# Reading an antibody interface with a cytochrome c, swap by swap

The target is a mono/diheme cytochrome c family protein from Cellvibrionaceae: MKCPAFSLSRRGFFGRCLLGALASLSLNLHAADPANGKTVYQMNCQACHQPAGAGIPGAFPPLADNANLAGNPDYIAQAIVKGVSGPLTVNGKSYNSVMPSMAHISDSDIADLVAYILSDLNGSSDLTLSEANISALR

The starting antibody Fv, with its heavy (HC) and light (LC) chains each numbered sequentially: VH: QVQLVQSGAEVKKPGASVKVSCKAFGYTFTAKFMHWVRQAPGQGLEWVGWINLESGRTRYAQKFQGRVTMTRDTSISTAYMELSRLRSDDTAVYYCARGPGERSNALASWGQGTMVTVSS VL: DIQMTQSPSSVSASVGDRVTIACQASQYIRSQLNWYQQRPGKAPQLLIYKASNLHSGVPSRFSGSGSGTDFTLTINSLQPEDFATYYCQQDLVPPMTFGGGTKLEIK

Predicted complex (target, then binder):
């Protein structure tokens, strides 16, 4: 017998035993929350990239209306996890600064942050980035 | 269901400006984005731009950059589109539209349209 | 900007026919493609979002398929009320460009 002794076979016990093991698997997916993503942005990104992702010319590239970011969830997550260094062009403007890795931010918070940057700052809504996708980028 | 009600038809001369309003009814004014789309007589749909209703940030199609201004007043659940320096080829029906969810851009709700006629 | 090309520009069909409308994006847009129906004198209405998802209240005779750059709207068993113009639109990145439209005429 697969479940401990469904000797069992009692419906109540079956429900509790299987419920805990199998039903949870289908509910483990994180649905992105851009509202929390805004909070994550304010705490980790806004000091440099400014309110609403406006950036500072020559110092911190904008995260709003950024052609490198729009429609590109994987690129955003990779930049957060691994940082960015070296020459970078954003909307025709050159930058050559270092953005440090933010690998300390949890996978669920990064998913929310990516959703915020895509939807609210770049208008690329309905794109999903799972915690597994982010974990794979680490 | 959100209902979007737009201001009435306008007749303008070349060089004037027009401001179209779009009022949301039916529940809270919660969509992040309000889109504006126009359609010249007998022609297709043309995206004009959008406004993020929460932040006020705007994005316009290049051909309207410098002539269009989109604003909103969240206290009365109303978005606005103003088009300046009107030309005869700005004659069109102007629609406001929004998605079904807070951040969706699949345009599930449309206003009835506002005819703007530009003629000398 | 991402250019959206629809074909055909018009089609004549009879009630009960199957009609297929194509839409091609000039760049990869994942599945970020919407379809709209516009009946004469009316505002457009959403039919399909994210290439293949039927919007609430839309009859099941409508379906969408495709990803990447090539997309299709199919109408099975055409009804008289389906006489309209159909538009595709990408919503991956602004500007949120529309296709040129396909006018469906009843024979």
């Amino acid at each position: 017998m697969k479940c401990p002794a469904f000797s069992l076979s009692r419906r109540g016990f079956f429900g509790r035993c299987l419920l805990g093991a199998l039903a949870s698997l289908s509910l483990n997916l994180h649905a992105a929350d851009p509202a929390n993503g805004k909070t994550v942005y304010q705490m980790n990104c806004q000091a440099c990239h400014q309110p609403a992702g406006a950036g500072i010319p020559g110092a911190f590239p904008p995260l709003a209306d950024n052609a490198n970011l729009a429609g590109n969830p994987d690129y955003i997550a990779q930049a957060i996890v691994k940082g960015v260094s070296g020459p970078l062009t954003v909307n025709g403007k050159s930058y050559n600064s270092v953005m440090p890795s933010m690998a300390h931010i949890s996978d669920s918070d990064i998913a929310d942050l990516v959703a915020y940057i895509l939807s609210d700052l770049n208008g690329s809504s309905d794109l999903t980035l799972s915690e597994a996708n982010i974990s794979a980028l680490r | 269901q959100v209902q979007l009600v737009q201001s009435g038809a306008e007749v303008k001369k070349p060089g004037a400006s027009v401001k179209v309003s779009c009022k949301a009814f039916g529940y809270t004014f919660t969509a992040k984005f309000m889109h504006w789309v126009r359609q010249a007589p007998g022609q297709g749909l043309e995206w004009v731009g959008w406004i993020n209703l929460e932040s006020g940030r705007t994005r316009y199609a290049q051909k309207f950059q410098g002539r269009v201004t989109m604003t909103r007043d969240t206290s009365i659940s109303t978005a606005y589109m103003e088009l300046s320096r009107l030309r005869s080829d700005d004659t069109a029906v102007y629609y406001c539209a929004r998605g079904p969810g807070e951040r969706s851009n699949a345009l599930a709700s449309w206003g009835q349209g506002t005819m703007v006629t530009v003629s000398s | 900007d991402i250019q959206m090309t629809q074909s055909p520009s018009s089609v004549s069909a009879s009630v009960g026919d199957r009609v297929t409308i194509a839409c091609q994006a000039s760049q990869y847009i994942r599945s970020q493609l919407n379809w709209y129906q516009q009946r004469p004198g009316k505002a457009p209405q959403l039919l399909i979002y994210k290439a293949s998802n039927l919007h609430s209240g839309v009859p099941s005779r409508f379906s969408g398929s495709g990803s990447g750059t090539d997309f299709t709207l199919t109408i099975n068993s055409l009804q008289p009320e389906d006489f309209a113009t159909y538009y595709c639109q990408q919503d991956l990145v602004p500007p949120m460009t529309f296709g040129g439209g396909t006018k469906l005429e009843i024979k």

Every structure and every change in binding described here is predicted by computation, not measured.

## The light-chain edge and CDR-H3

LC R30, in CDR-L1, rests against target P73. Is LC R30D a favourable change for binding?

No, it is predicted to be strongly unfavourable, and the starting design remains the template, the best design so far. The mutant cannot be placed reliably on the target, so its contacts are unknown. Aspartate is plausibly too short to cover P73, and its charge may repel nearby target D74.

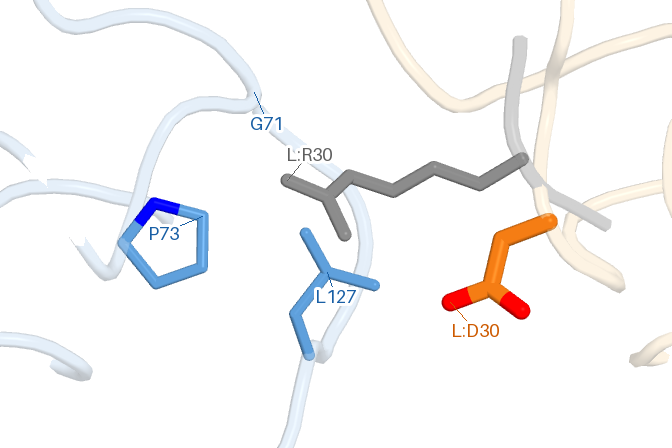
LC R30D near target G71, P73 and L127, with the old side chain gray, the new one orange and the target's residues blue. Each close-up shows one of several predicted models, with close polar atoms joined by dashes; the discussion ignores those that don't recur across predictions.

HC R103, in CDR-H3, lies against target P34 and hydrogen-bonds through its backbone to target S125. What would you expect from HC R103K?

Expect stronger binding, probably, and this mutant becomes the template. The lysine trades those contacts for a backbone-to-backbone hydrogen bond with target D126. LC R30 gains a salt bridge to target D74 and contact with L127, and LC K50 pairs with target D126, although HC N105 and LC L92 lose contacts. Removing arginine's broad tip may let the Fv settle differently.

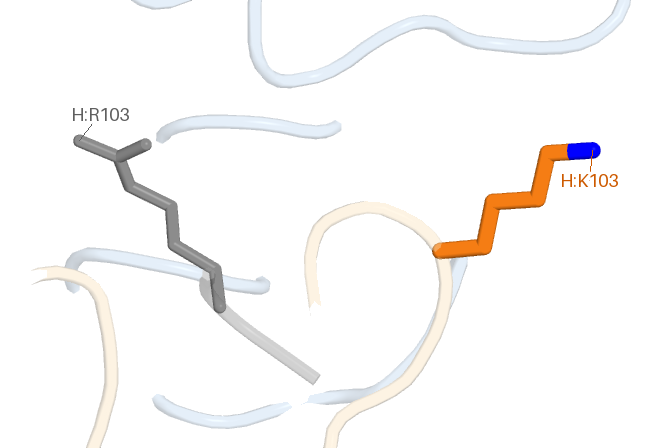
HC R103K, with the old binder laid onto the new pose and no target residue close enough to draw.

## The charged residues of CDR-H2

HC E54 forms a salt bridge with target K38. What is the expected affinity change for HC E54A?

A large predicted decrease, so the template keeps its glutamate. Alanine makes no lasting contact with the target. The likely cost is the missing charge pair, which a methyl group cannot replace.

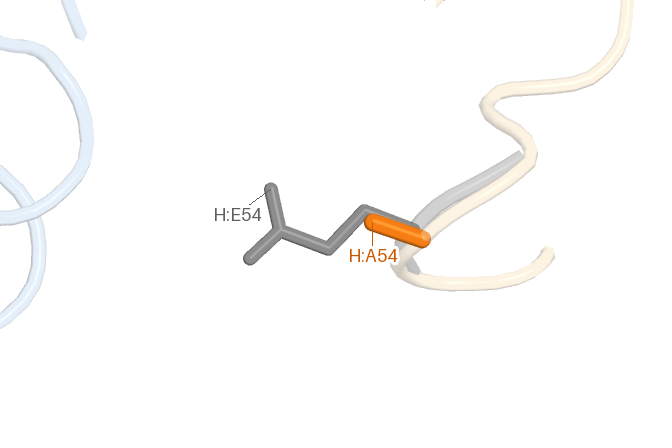
HC E54A, with the old binder superposed on the new pose and no target residue within drawing range.

In the template, HC R57 leans on target A64. Does HC R57K tend to improve or spoil binding?

It is predicted to spoil it badly, and arginine stays. Lysine finds no stable partner, while LC R30 loses target L127 and LC K50 loses its salt bridge to target D126. Since the charge is unchanged, arginine's reach and flat guanidinium group probably matter here.

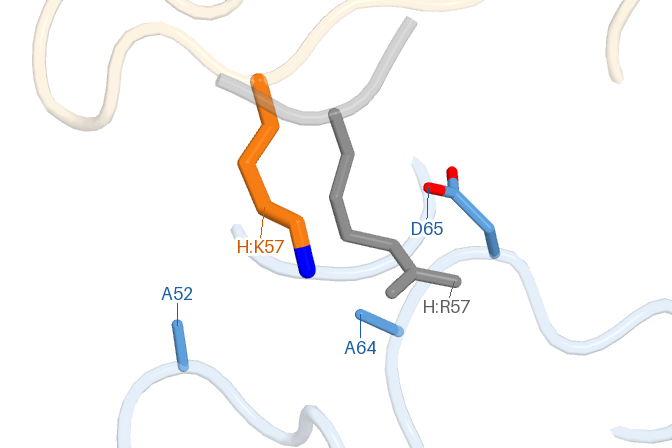
HC R57K beside target A52, A64 and D65.

## The loops facing target P34, D120 and D126

HC K103 shares a backbone hydrogen bond with target D126, while LC Q32 bonds to the backbone of target S125 and touches L127. Does combining HC K103Y with LC Q32E hurt binding?

Yes, predicted binding suffers greatly, and neither swap is kept. Tyrosine retains the backbone bond and meets target P34 and S119. Glutamate still touches L127 but loses the S125 bond, and salt bridges to target D74, D120 and D126 disappear. An added acid may suit this acidic surface poorly, but either swap could be responsible.

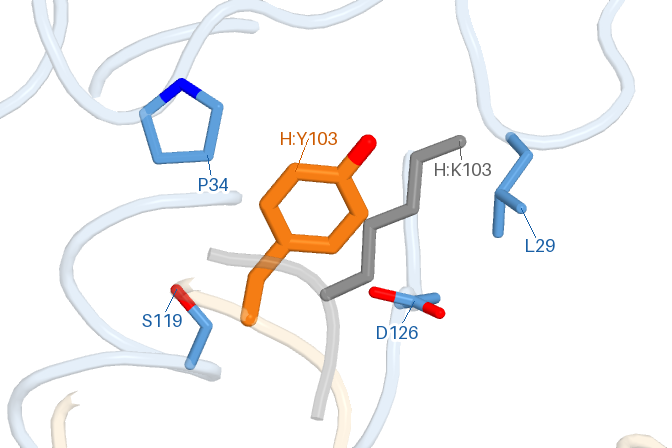
HC K103Y among target L29, P34, S119 and D126.

HC K32, in CDR-H1, forms a salt bridge with target D120. LC K50, in CDR-L2, holds target D126 by both its charge and its backbone. Is HC K32Y together with LC K50N favourable?

No, the prediction is highly unfavourable, and both lysines stay. No trustworthy pose emerges. Removing positive partners from both aspartates is a plausible cause, though the cost cannot be divided between the swaps.

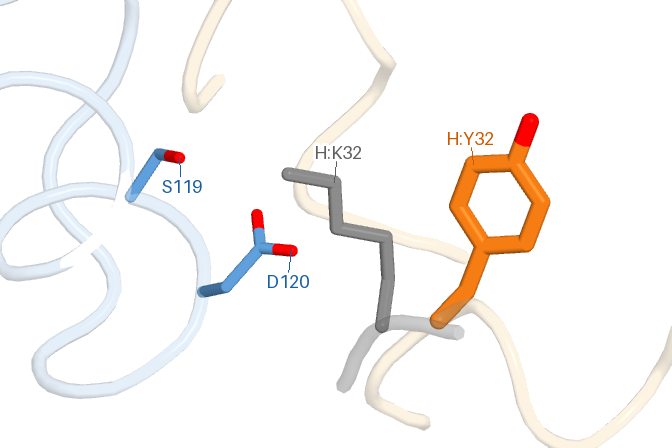
HC K32Y near target S119 and D120, with the mutant laid onto the template's pose.

HC E102, in CDR-H3, sits near the like charge of target D33. What would you expect from HC E102D?

Expect weaker binding, most likely, so the template stands. Aspartate only grazes target P34, and LC R30 loses contact with target L127. Shortening the acid may shift the loop, but the local contacts do not explain the decline.

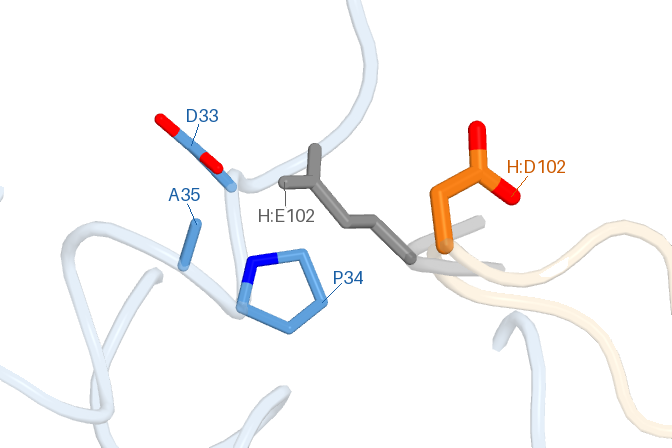
HC E102D beside target D33, P34 and A35.

HC K32 lies against target D120 and pairs with its charge. What affinity change is expected for HC K32R?

A predicted increase, and the swap joins the template. Arginine keeps the salt bridge and adds a hydrogen bond to target S119, although LC K50 loses its bridge to target D126. With more hydrogen-bond donors than lysine, arginine can probably serve both neighbouring residues at once.

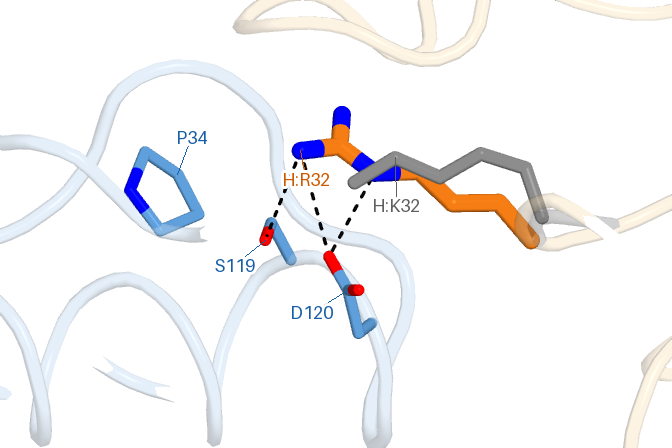
HC K32R with target P34, S119 and D120.

HC K103 now only brushes target D126. Does HC K103Y on its own tend to improve or spoil binding?

It spoils predicted binding severely and is dropped. The ring settles on target P34 and S119, but HC R32 and HC N105 lose their hydrogen bonds to S119. Target D120 also loses contact with HC F33 and ends up near the like charge of HC E54. The bulky ring appears to gain its contacts at its neighbours' expense.

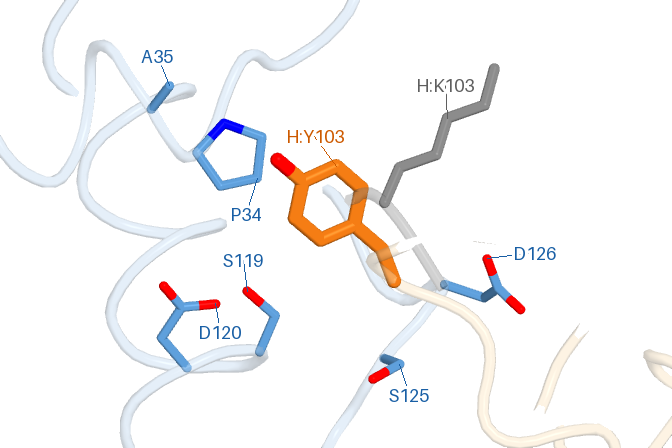
HC K103Y amid target P34, A35, S119, D120, S125 and D126.

HC K103 still makes just that glancing contact, and HC A106 hydrogen-bonds through its backbone to target S125. Does HC K103H combined with HC A106R hurt binding?

No, it is predicted to help, and both swaps enter the template. Histidine fits against target P34 and D120 and hydrogen-bonds to the latter, while the new arginine forms a salt bridge with target D126. These gains seem to outweigh the hydrogen bonds lost from HC R32 to target S119 and from HC N105 to target S124, as well as HC R32's approach to the like charge of target K38. Neither swap can be credited alone.

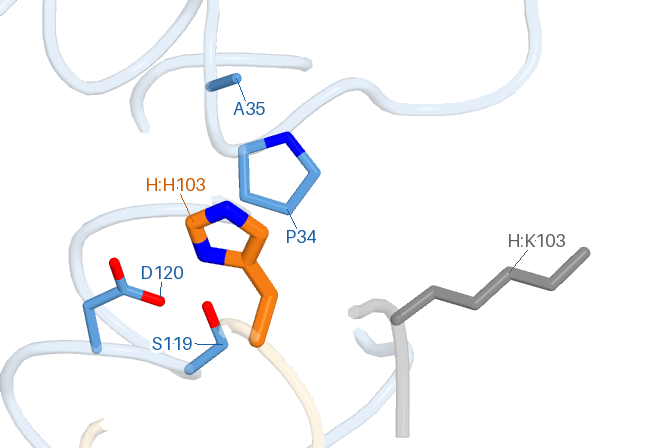
HC K103H near target P34, A35, S119 and D120, with the old binder laid onto the new pose.

## CDR-L3 and the rim of CDR-H2

LC D91, in CDR-L3, skims target G123, S124 and S125. Is LC D91S a favourable change?

No, it is predicted to be unfavourable, so aspartate stays. Serine has no persistent target contact. LC K50 loses its bond to the backbone of target D126, and LC M96 comes away from target G123. The aspartate may help position its neighbours despite touching little itself.

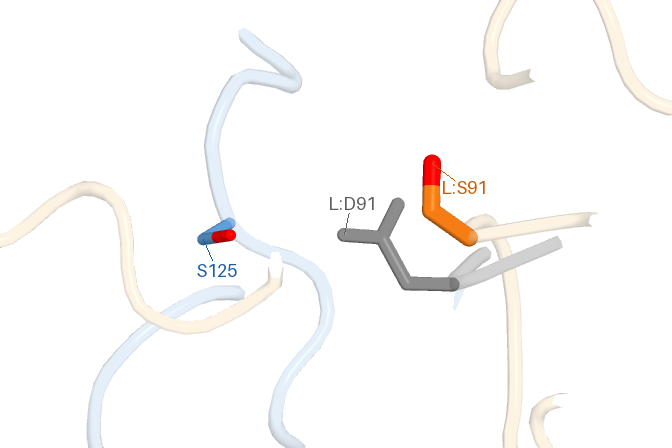
LC D91S next to target S125.

HC S55, in CDR-H2, just reaches target A52, and LC M96 rests on target G123. What would you expect from HC S55L with LC M96F?

Expect weaker binding, probably, and neither swap is carried forward. Leucine covers target A52 and A54, while phenylalanine only grazes target N122 and G123. HC F33 and HC E54 gain packing, but HC E54 loses its bridge to target K38, HC N52 its bond to the target D120 backbone, and HC R57 its contact with target A64. The added packing seems a poor exchange, whichever swap drives it.

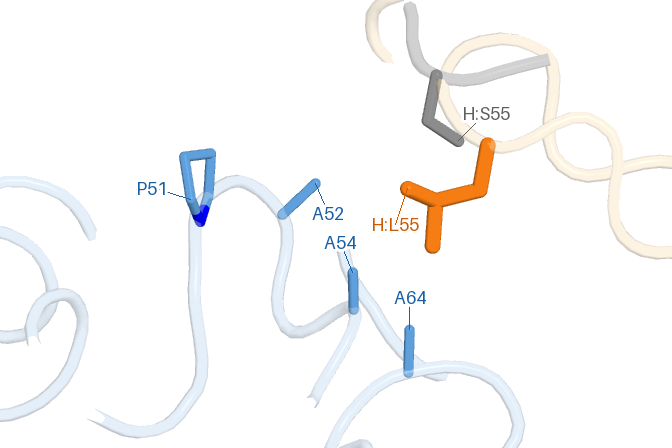
HC S55L among target P51, A52, A54 and A64.

## CDR-H3 and the neighbouring light-chain loops

HC H103 touches target P34 and hydrogen-bonds to target D120. What is the expected affinity change for HC H103Y?

A predicted decrease, so histidine remains. Tyrosine spreads over target P34, A35, Y116 and D120 without making the hydrogen bond. HC E54 moves near the like charge of D120, and HC R59 loses its salt bridge to target D65. Again the larger ring seems to unsettle polar contacts elsewhere.

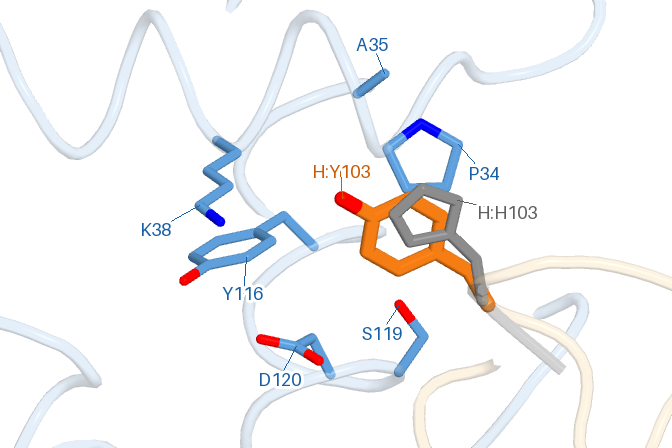
HC H103Y with target P34, A35, K38, Y116, S119 and D120.

LC P94, in CDR-L3, lightly touches target N122, while HC H103 holds target P34 and D120. Does pairing LC P94A with HC H103Y tend to improve or spoil binding?

It tends to spoil predicted binding, and the template is unchanged. Tyrosine makes the same contacts as it does alone, alanine has no steady partner, and LC M96 loses target G123. The tyrosine could account for the decline, and replacing the rigid proline does not rescue it.

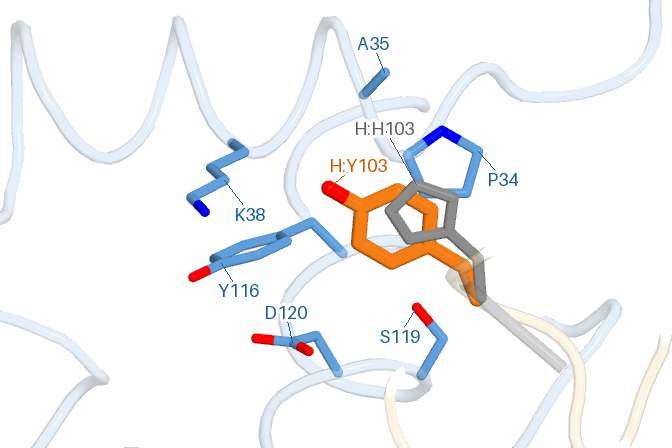
HC H103Y in the double mutant, near target P34, A35, K38, Y116, S119 and D120.

HC S104 makes only faint contact with target S125 and D126. Before HC S104R goes on an order sheet, does it hurt binding?

Yes, modelled binding suffers heavily, so serine stays. Arginine does form a salt bridge with D126, while LC M96 loses target G123. These contacts hardly explain so large a drop. One possibility is crowding of positive side chains, since HC R106 and LC K50 already attend to that aspartate.

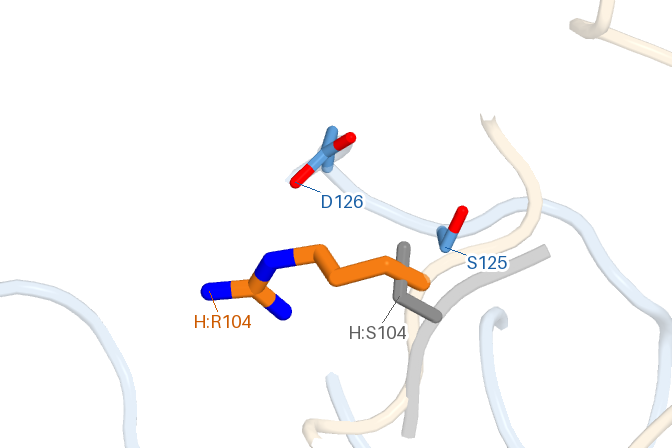
HC S104R beside target S125 and D126.

HC H103 sits against target P34 and D120, with a hydrogen bond to the aspartate. Is HC H103R, which restores the starting residue, favourable?

No, it is predicted to be very unfavourable, and histidine is retained. Arginine touches both residues, forms a salt bridge with D120 and bonds through its backbone to target S125. However, HC N105 and LC M96 both lose their packing against target G123. As with tyrosine, a large side chain here may disturb how the rest of the Fv sits.

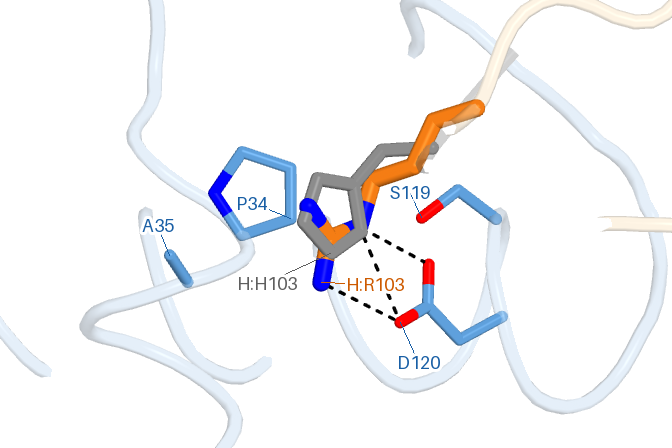
HC H103R near target P34, A35, S119 and D120.

LC R30 lies across target P73 and L127 and forms a salt bridge with target D74. What would you expect from LC R30Y?

Expect roughly unchanged binding, so the template keeps arginine. Tyrosine covers P73 and L127 without the salt bridge. Elsewhere, HC H103 gains a backbone bond to target S125 and HC N52 loses its bond to target D120. Taken with the aspartate mutant, this suggests that covering the nonpolar patch matters more than carrying a positive charge.

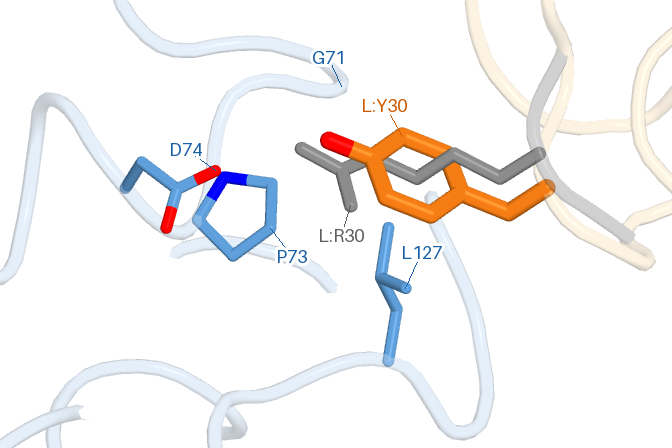
LC R30Y with target G71, P73, D74 and L127.

## What the target wants from a binder

The best design overall carries HC K32R, HC R103H and HC A106R, and is predicted to bind far better than the start, with a confidently modelled interface.

Its sequence is: VH: QVQLVQSGAEVKKPGASVKVSCKAFGYTFTARFMHWVRQAPGQGLEWVGWINLESGRTRYAQKFQGRVTMTRDTSISTAYMELSRLRSDDTAVYYCARGPGEHSNRLASWGQGTMVTVSS VL: DIQMTQSPSSVSASVGDRVTIACQASQYIRSQLNWYQQRPGKAPQLLIYKASNLHSGVPSRFSGSGSGTDFTLTINSLQPEDFATYYCQQDLVPPMTFGGGTKLEIK

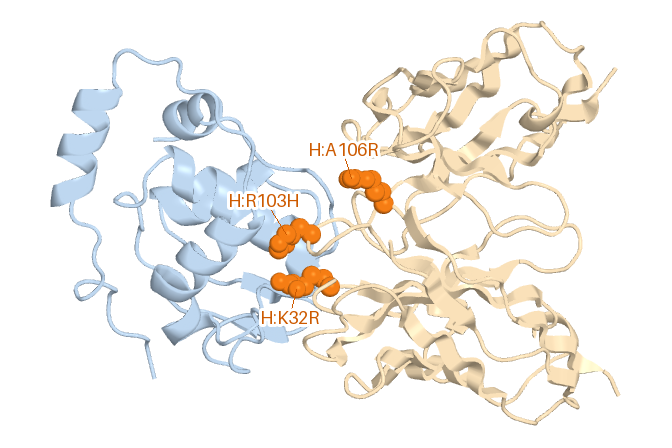
The whole final complex, with the target pale blue, the binder pale orange and the side chains that differ from the start shown as orange spheres.

The predictions favour a binder that grips the target from D120 to L127. HC F33, HC W50, HC N105 and LC M96 gather around target G123, while HC N52, LC Q32 and LC K50 hydrogen-bond to the backbone of this stretch. Matched charges surround that core: arginine at HC 32 for target D120, at HC 106 for target D126 and at HC 59 for target D65, and glutamate at HC 54 for target K38.

Shape matters alongside charge. The predictions prefer arginine to lysine at HC 32 and HC 57, but at HC 103 they prefer lysine, or histidine accompanied by HC R106, to the bulkier arginine and tyrosine. At LC 30 they favour a side chain large enough to cover target P73 and L127, either arginine or tyrosine.

They argue against aspartate at LC 30, losing the acid at HC 54, adding another arginine at HC 104, and exchanging polar contacts for more packing. Even residues that scarcely meet the target, such as LC D91 and HC E102, are predicted to be better kept than shortened.